A nanobody against the PpiC domain of SurA

Our target is the PpiC domain of the chaperone SurA from Pectobacterium atrosepticum. The site takes in two helical stretches, part of a strand and the neighbouring loops. Every structure and outcome here is a computed prediction, with nothing measured in an assay.

Here is the target: NDELNLSHILLPLPENPTQQQVDEAENLATSLVKQISEGADFGKLAITYSSDSQALKGGQMGWGKLQEIPTLFAERLTQVQKGQVVGPIRSGVGFHILKVND

And here is the starting nanobody: QVQLVETGGGLVQPGGSLRLSCTASGFTSNTLSMNWVRQAPGKGLEWLSGIIVVLDVTYYADSVKGRFTISRDNAKNTLYLQMNSLQPDDTAVYFCAKVEAEDGYSPGFDIKIIWGQGTQVTVSS

Co-folded model of the target and the binder:
């Protein structure tokens, strides 16, 4: 019902990742969330680390893409204020970090 | 000053293969990610594939997954894109891009994107 303007980082995992690969990606994801909370630019981090198709545009997903977001992400997004970051969230393809833009 | 030079483009028939190379010249700092991007005639940039260096993970856009393979040779400062099963709609200028943190900054506060000049790939009978 409501539209959100979102930015997204996906840190990818290979198929059948080893525990070490999962741990390394999770540690990086946790570090990125901390950096963003300390003032780091989400867009520059997306350009640097995201495997999402919008990475080189700073991870911007724009309006109107929310209906494709899994329920777990949507539930968490309703609990945060503008400018807040959500994550890391594990999925089968890697670790997700989301930010609600204006 | 760092420059990226792409080579390996050219004319190829449908179903054919090409291997693109992207070689850094000059001094480079630590590269954080490396990417291949293309621009078809009259179109915007399309990201194709990349490597996240710290994770040593490669990834691909759906449009090229299974046909293209990214790889690198760190000793030669070279990034590769092996392109198989080429079709006419793969016709484009292909660019490599490297993302580096600026000296004295973390990537969340300042980054540098280094682009190559591009190499033309034409898939046509």
């Amino acid at each position: 019902n409501d539209e959100l303007n979102l930015s997204h980082i996906l840190l990818p995992l290979p198929e059948n990742p080893t525990q070490q690969q999962v741990d390394e990606a999770e540690n990086l994801a946790t570090s990125l969330v901390k950096q963003i909370s300390e003032g780091a630019d989400f867009g520059k981090l997306a350009i640097t680390y995201s495997s999402d198709s919008q990475a080189l545009k700073g991870g911007q997903m724009g309006w109107g893409k929310l209906q494709e977001i899994p329920t777990l992400f949507a539930e968490r997004l309703t609990q945060v204020q503008k400018g807040q970051v959500v994550g890391p969230i594990r999925s089968g393809v890697g670790f997700h970090i989301l930010k609600v833009n204006d | 000053q760092v420059q990226l030079v792409e080579t390996g483009g050219g004319l190829v028939q449908p179903g054919g293969s090409l291997r693109l190379s992207c070689t850094a010249s000059g001094f480079t700092s630590n590269t954080l990610s490396m990417n291949w991007v293309r621009q078809a005639p009259g179109k915007g940039l399309e990201w194709l594939s990349g490597i996240i260096v710290v994770l040593d993970v490669t990834y691909y856009a759906d449009s090229v997954k299974g046909r293209f393979t990214i790889s690198r040779d760190n000793a030669k400062n070279t990034l590769y894109l092996q392109m198989n099963s080429l079709q006419p709609d793969d016709t484009a200028v292909y660019f490599c891009a490297k993302v580096e943190a600026e000296d004295g900054y973390s990537p969340g506060f300042d980054i540098k994107i280094i682009w190559g000049q591009g190499t033309q790939v034409t898939v046509s009978s």

Numbering is sequential along each chain, with no antibody scheme. Each step edits the reference, our best design so far, and is compared with it.

Step 1. We begin in CDR3 with p.Ile111Val: predicted to be a far worse binder. Ile111 rests against target Lys44 and Ile47, and with valine no reliable pose emerges. The missing methyl group may be needed to reach that helix.

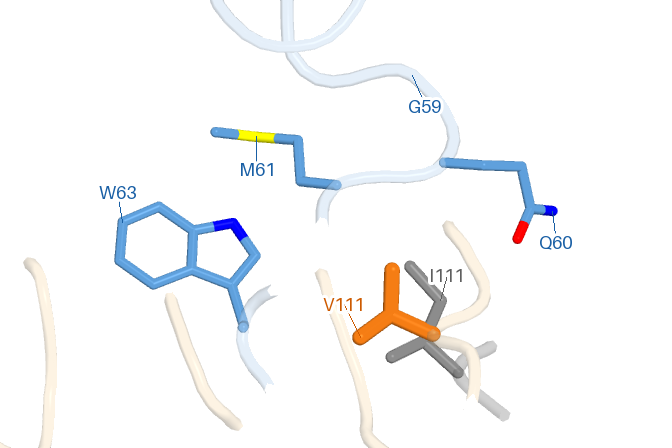
The p.Ile111Val edit, with the old binder overlaid on the new pose, the old side chain gray, the new orange, and target Gly59, Gln60, Met61 and Trp63 blue. Throughout, dashed lines are the polar contacts of just the one model drawn; the text counts only contacts that most of the models share.

Step 2. When p.Val53Pro and p.Thr58Ser enter CDR2, predicted binding is greatly weakened. Neither original residue holds a steady target contact, yet the pose becomes uncertain. Proline may distort the loop, though we cannot separate the edits.

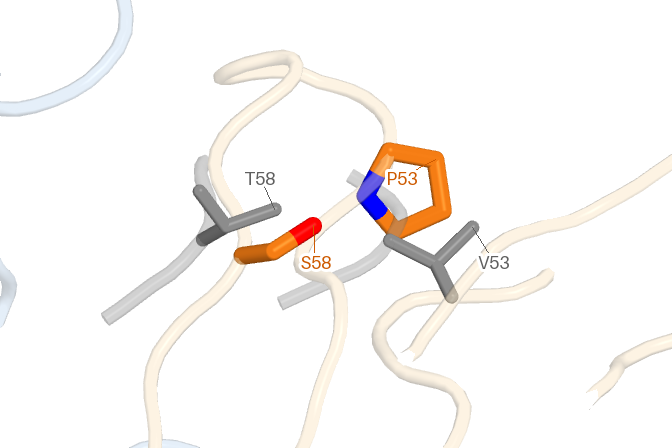
The p.Val53Pro and p.Thr58Ser edits, with no target residue close enough to draw.

Step 3. The variant with p.Leu55Phe and p.Gly108Tyr is modelled to engage far less strongly than the reference. In CDR2, Leu55 lies against target Glu24, Ala25 and Leu28, while CDR3's Gly108 shares a backbone hydrogen bond with target Asp41. No dependable pose remains, perhaps because one or both rings are too bulky.

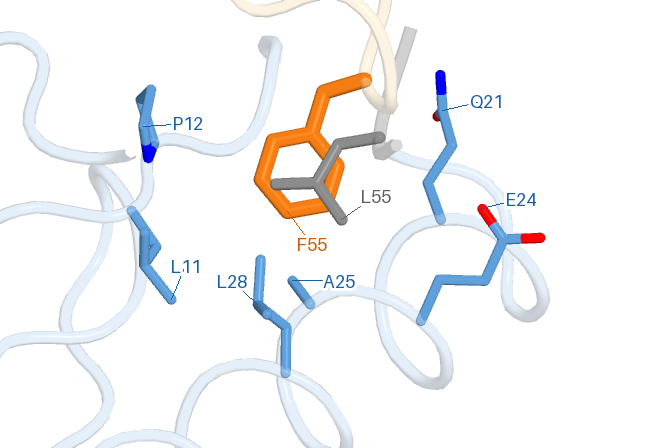
The p.Leu55Phe edit beside target Glu24, Ala25 and Leu28.

Step 4. Should p.Tyr59Val be made in CDR2, recognition is expected to deteriorate sharply. Tyr59 touches target Pro12 and Ser51 and hydrogen-bonds to the Ser50 backbone. Valine has neither the reach nor the hydroxyl, which may explain why the binder's placement becomes unreliable.

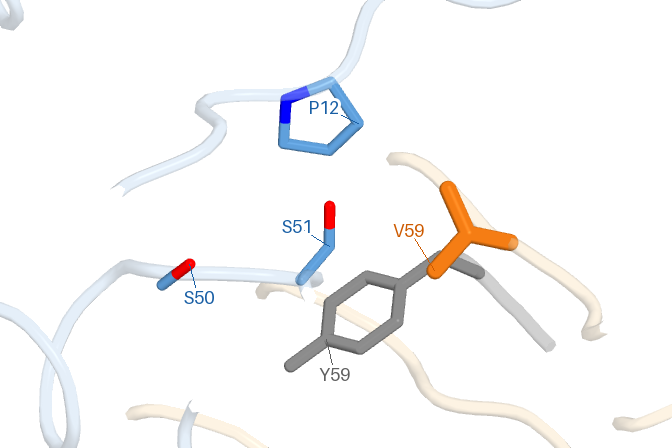
The p.Tyr59Val edit with target Pro12, Ser50 and Ser51.

Step 5. In CDR3, p.Pro107Ala is a large predicted loss. The proline sits against target Leu45, Thr48 and Tyr49, and alanine leaves the pose unresolved. The ring plausibly supplies both packing and stiffness in this design.

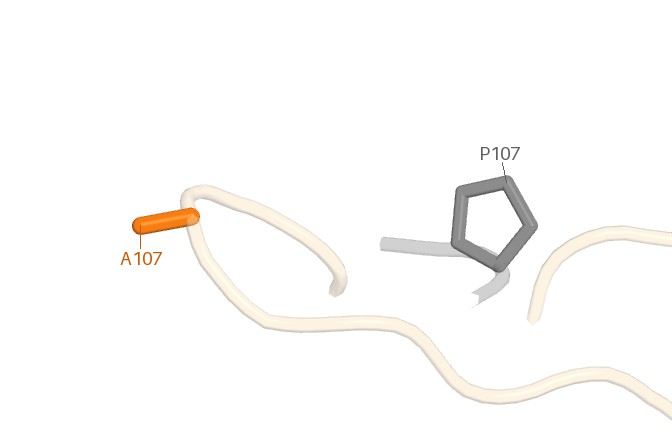
The p.Pro107Ala edit, old binder overlaid on the new pose, with no target residue in range.

Step 6. Next comes p.Val53Leu: a worse binder, by prediction. Neither side chain steadily touches the target, so the effect is presumably indirect. Binder Asn35 and Val54 gain contacts, but Ser33 loses its hydrogen bond to target Thr48, and Tyr59 leaves target Pro12.

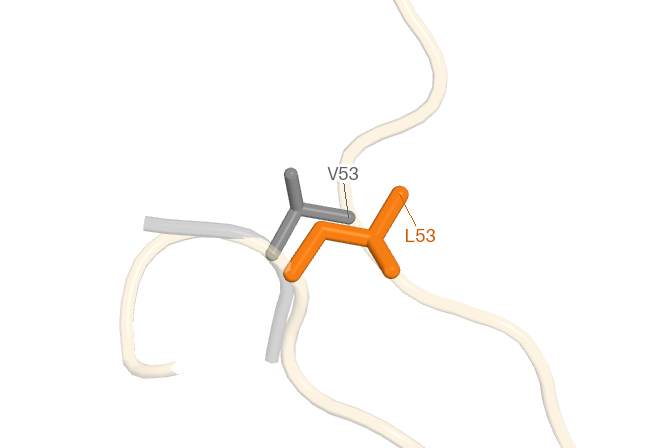
The p.Val53Leu edit, with no target residue nearby.

Step 7. When p.Ser33Lys is introduced into CDR1, predicted binding improves greatly. Serine hydrogen-bonds to the backbone of target Thr48, whereas lysine lies along Thr48 and bonds to the backbones of Ile47 and Ser50. A helix end exposes carbonyl oxygens, which probably suit lysine's long, positively charged side chain. This becomes the reference.

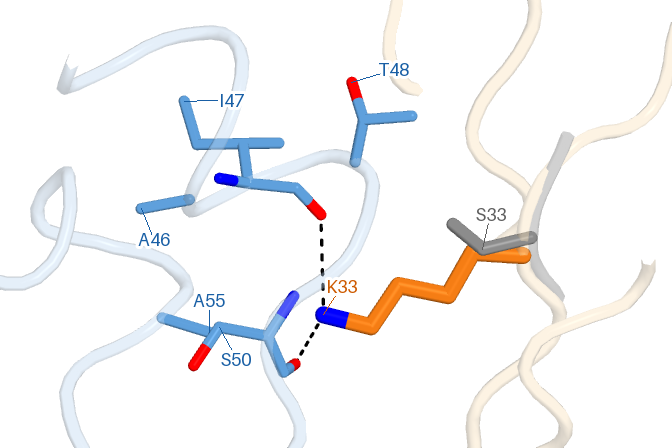
The p.Ser33Lys edit with target Ala46, Ile47, Thr48 and Ser50.

Step 8. The variant combining p.Ile52Lys, p.Val99Ser, p.Phe109Gln and p.Ile111Leu is computed to engage far less strongly. Beforehand, Ile52 in CDR2 meets target Pro12 and Tyr49, while the CDR3 residues cover Gly39, Ala40, Lys44, Ile47 and Thr48. Afterwards there is no trustworthy pose, plausibly because so much nonpolar surface turns polar.

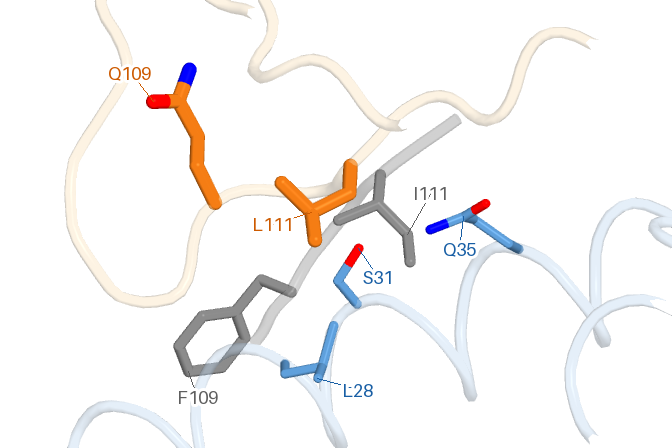
The p.Ile111Leu and p.Phe109Gln edits, old binder overlaid on the new pose, with target Leu28, Ser31 and Gln35.

Step 9. Should we make p.Val57Thr, p.Val99Ile, p.Pro107Ala and p.Gly108Tyr, predicted recognition deteriorates badly. Binder residues 33, 99 and 107 stop packing against target Thr48. Position 108 trades its bond with target Asp41 for one to the Gln35 backbone, suggesting that CDR3 shifts to a poorer position.

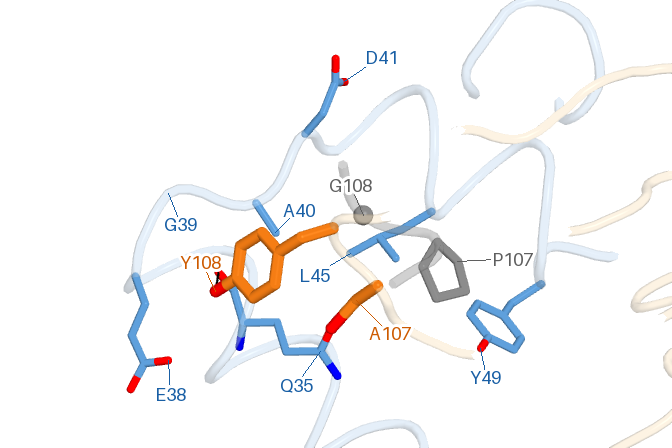
The p.Gly108Tyr and p.Pro107Ala edits with target Gln35, Ala40 and Asp41.

Step 10. Together, p.Ile52Leu and p.Tyr105Ser are a slight predicted gain, and both carry forward. Leucine keeps isoleucine's contacts with target Pro12 and Tyr49, and position 105 in CDR3 has no steady partner either way. Lys33 gains packing against target Tyr49 while Gly108 loses its bond to target Asp41, so the contacts give no clear explanation.

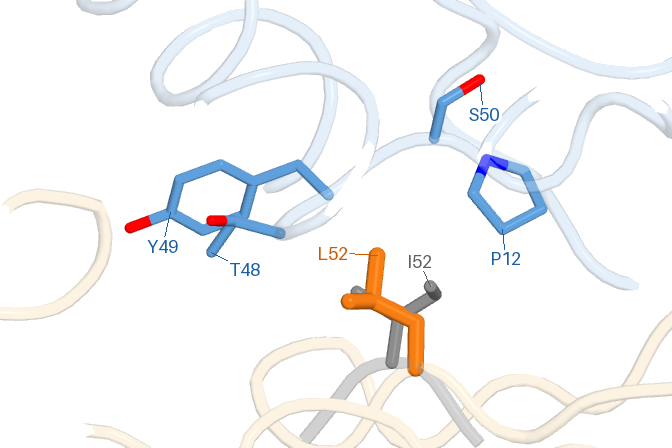
The p.Ile52Leu edit with target Pro12 and Tyr49.

Step 11. Now take p.Lys33His, p.Pro107Gly, p.Phe109Tyr and p.Ile111Trp: predicted to be a far worse binder, with no settled pose. In the reference, Lys33 bonds to the backbones of target Ala46, Ile47 and Ser50. Histidine may fall short of them, although a looser or bulkier CDR3 could also be responsible.

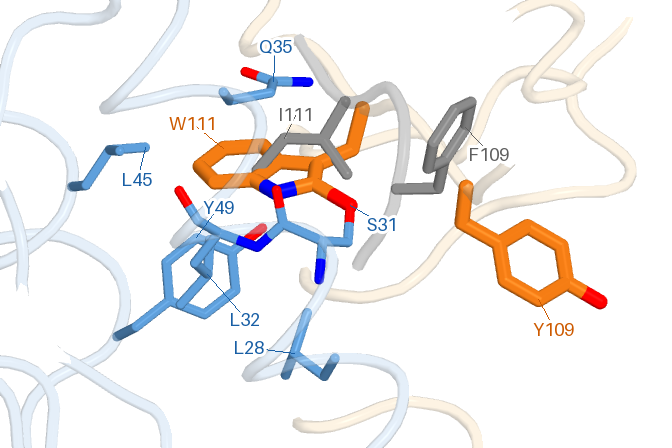
The p.Ile111Trp and p.Phe109Tyr edits, old binder overlaid on the new pose, with target Gln35, Leu45 and Tyr49.

Step 12. When p.Val57Glu and p.Pro107Leu are introduced, modelled binding weakens. Val57 in CDR2 covers target Pro12, Leu13 and Pro14, but glutamate loses Leu13, and its charge may suit this nonpolar stretch poorly. Leu107 gains a backbone hydrogen bond to target Tyr49, which proline only grazes, without rescuing the pair.

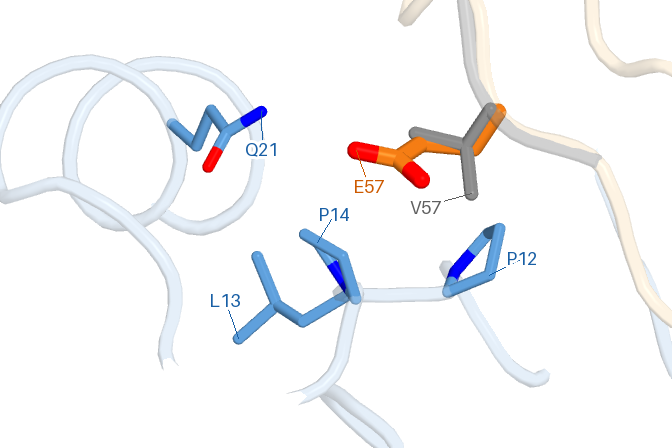
The p.Val57Glu edit with target Pro12, Leu13 and Pro14.

Step 13. The p.Gly104Pro variant is predicted to engage about as strongly as the reference, and is not kept. Neither residue at this CDR3 position steadily contacts the target. Elsewhere, target Thr48 loses binder Leu32 and gains Phe109, perhaps an even trade.

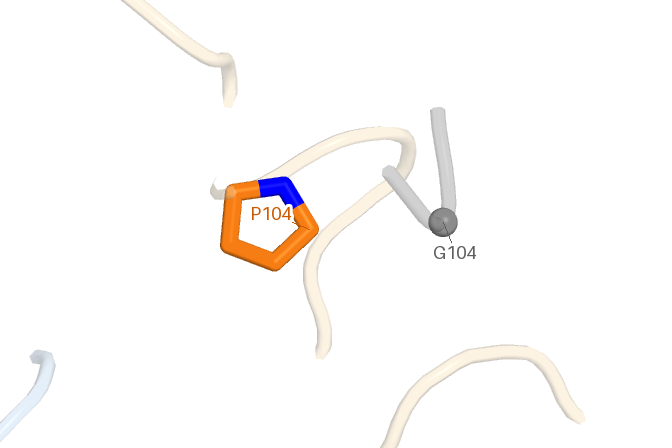
The p.Gly104Pro edit, old binder overlaid on the new pose, with no target residue nearby.

Step 14. Should p.Leu32Tyr, p.Met34Glu, p.Leu52Ile and p.Val53Pro be made, recognition is expected to fall steeply. Position 32 keeps target Thr48, and positions 34 and 53 still lack steady contacts. However, residue 52 loses target Tyr49, and Val57 loses target Pro14. Proline may be disturbing CDR2, but its effect is not isolated.

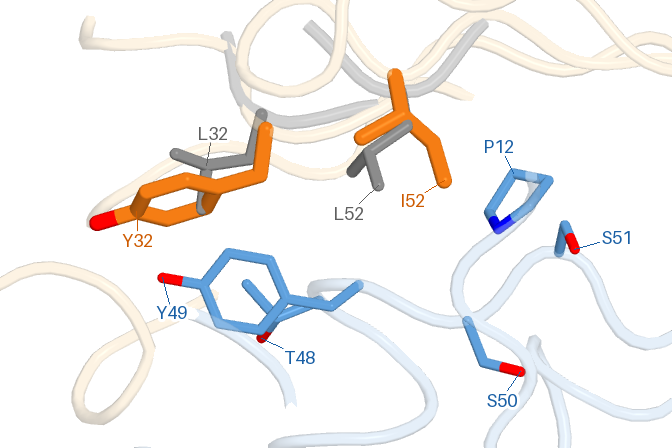
The p.Leu52Ile and p.Leu32Tyr edits with target Pro12, Thr48 and Tyr49.

Step 15. Alone, p.Leu32Tyr in CDR1 is roughly neutral for predicted binding, so the reference stands. The larger ring adds target Tyr49 to the existing Thr48 contact. Meanwhile Phe109 loses its backbone bond to target Lys44, possibly cancelling any benefit.

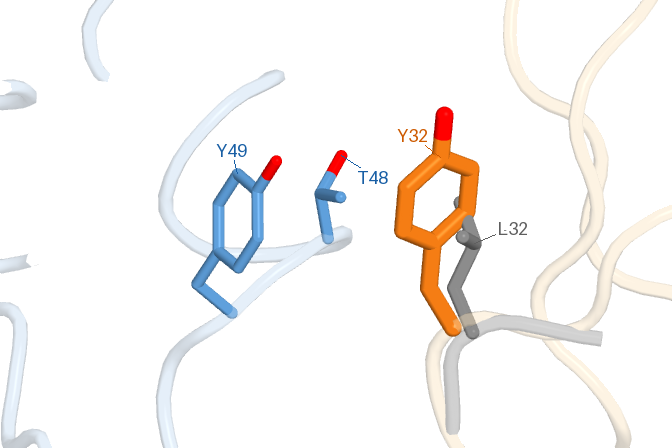
The p.Leu32Tyr edit with target Thr48 and Tyr49.

Step 16. Consider p.Gly108His with p.Ile111Tyr: computed to be a worse binder. Gly108 only brushes the target, and histidine finds no steady partner. Tyr111 keeps target Lys44 and Ile47 and adds Thr48, so the contacts do not explain the loss.

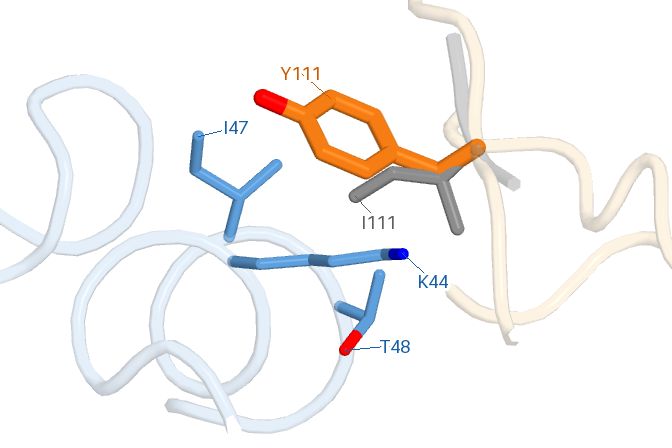
The p.Ile111Tyr edit with target Lys44, Ile47 and Thr48.

Step 17. When p.Lys33Ser, p.Asn35Met, p.Leu55Met and p.Tyr59Asn are introduced, predicted binding weakens greatly. Lysine's hydrogen-bond network gives way to serine's bond with the target Thr48 backbone, which step 7 suggests is costly. Met35 also loosens the contact with target Leu56, and Met55 loses target Glu24, although Asn59 gains a bond to the target Ser51 backbone.

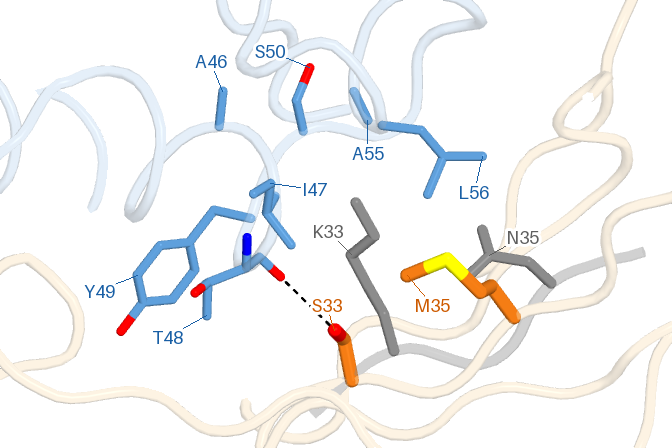
The p.Lys33Ser and p.Asn35Met edits with target Ile47, Thr48, Ser50 and Leu56.

Step 18. The variant with p.Leu32Tyr, p.Met34Glu, p.Val53Ile and p.Gly104Pro is modelled to engage slightly more strongly, and becomes the reference. Tyr32 and Pro104 both gain contact with target Tyr49, while positions 34 and 53 remain without steady partners. Ring packing may help, but each of those ring edits is about neutral alone, so we can credit only the combination.

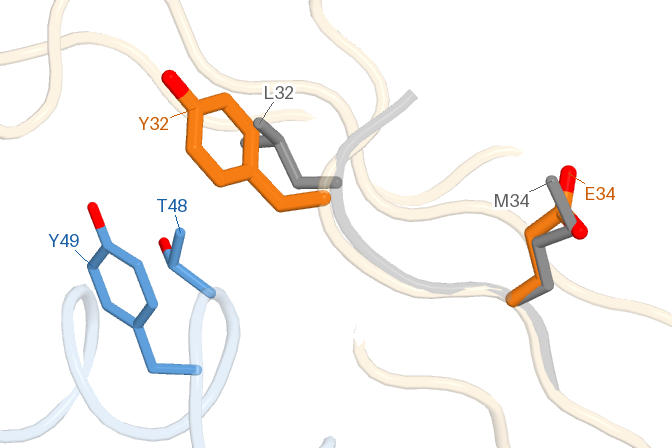
The p.Leu32Tyr and p.Met34Glu edits with target Thr48 and Tyr49.

Step 19. Should p.Lys33Phe and p.Ile111Trp be made, predicted recognition deteriorates severely, and no credible pose remains. Phenylalanine cannot supply lysine's hydrogen bonds to the target backbone. Tryptophan may also crowd target Lys44 and Ile47, where isoleucine fits.

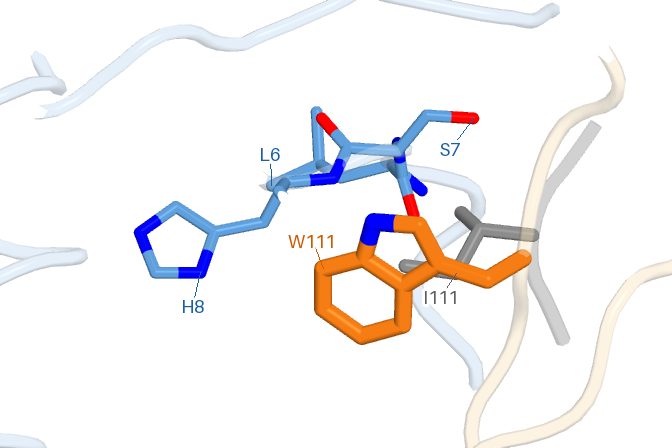
The p.Ile111Trp edit, old binder overlaid on the new pose, with target Leu6, Ser7 and His8.

Our best design therefore comes from step 18. It carries p.Leu32Tyr, p.Ser33Lys, p.Met34Glu, p.Ile52Leu, p.Val53Ile, p.Gly104Pro and p.Tyr105Ser, and is predicted to bind far better than the start, with a confidently modelled interface.

Here is its sequence: QVQLVETGGGLVQPGGSLRLSCTASGFTSNTYKENWVRQAPGKGLEWLSGILIVLDVTYYADSVKGRFTISRDNAKNTLYLQMNSLQPDDTAVYFCAKVEAEDPSSPGFDIKIIWGQGTQVTVSS

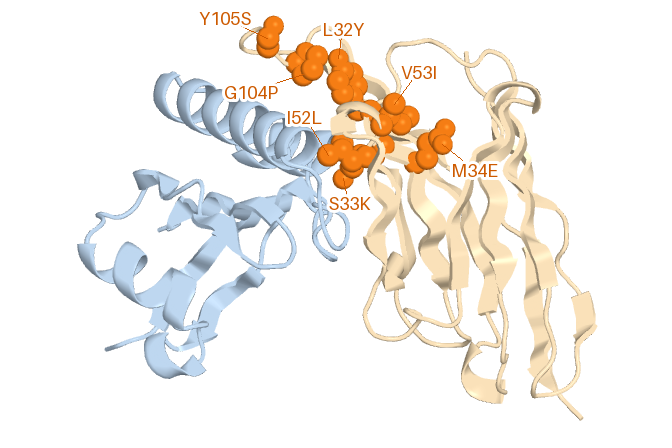
The final complex, with the target pale blue, the binder pale orange, and side chains that differ from the start as orange spheres.

So what does this target want? Most clearly, the predictions favor lysine at binder position 33, donating hydrogen bonds to the backbones of target Ala46, Ile47 and Ser50. Around it they favor nonpolar packing: Leu52 against target Pro12 and Tyr49, Leu55 against the helix bearing Leu28, and Val57 along target Pro12 to Pro14. Tyrosine suits position 59, beside target Pro12 and Ser51. In CDR3, aliphatic Val99, Ile111 and Ile113 gather around target Ile47, while Phe109 covers target Lys44 and Leu45.

The predictions argue against shortening Tyr59 or Ile111 to valine, and against leucine at 53. On the weaker evidence of combined edits, they also disfavor replacing Lys33, charges at 52 or 57, proline at 53, and aromatic side chains at 108 or 111.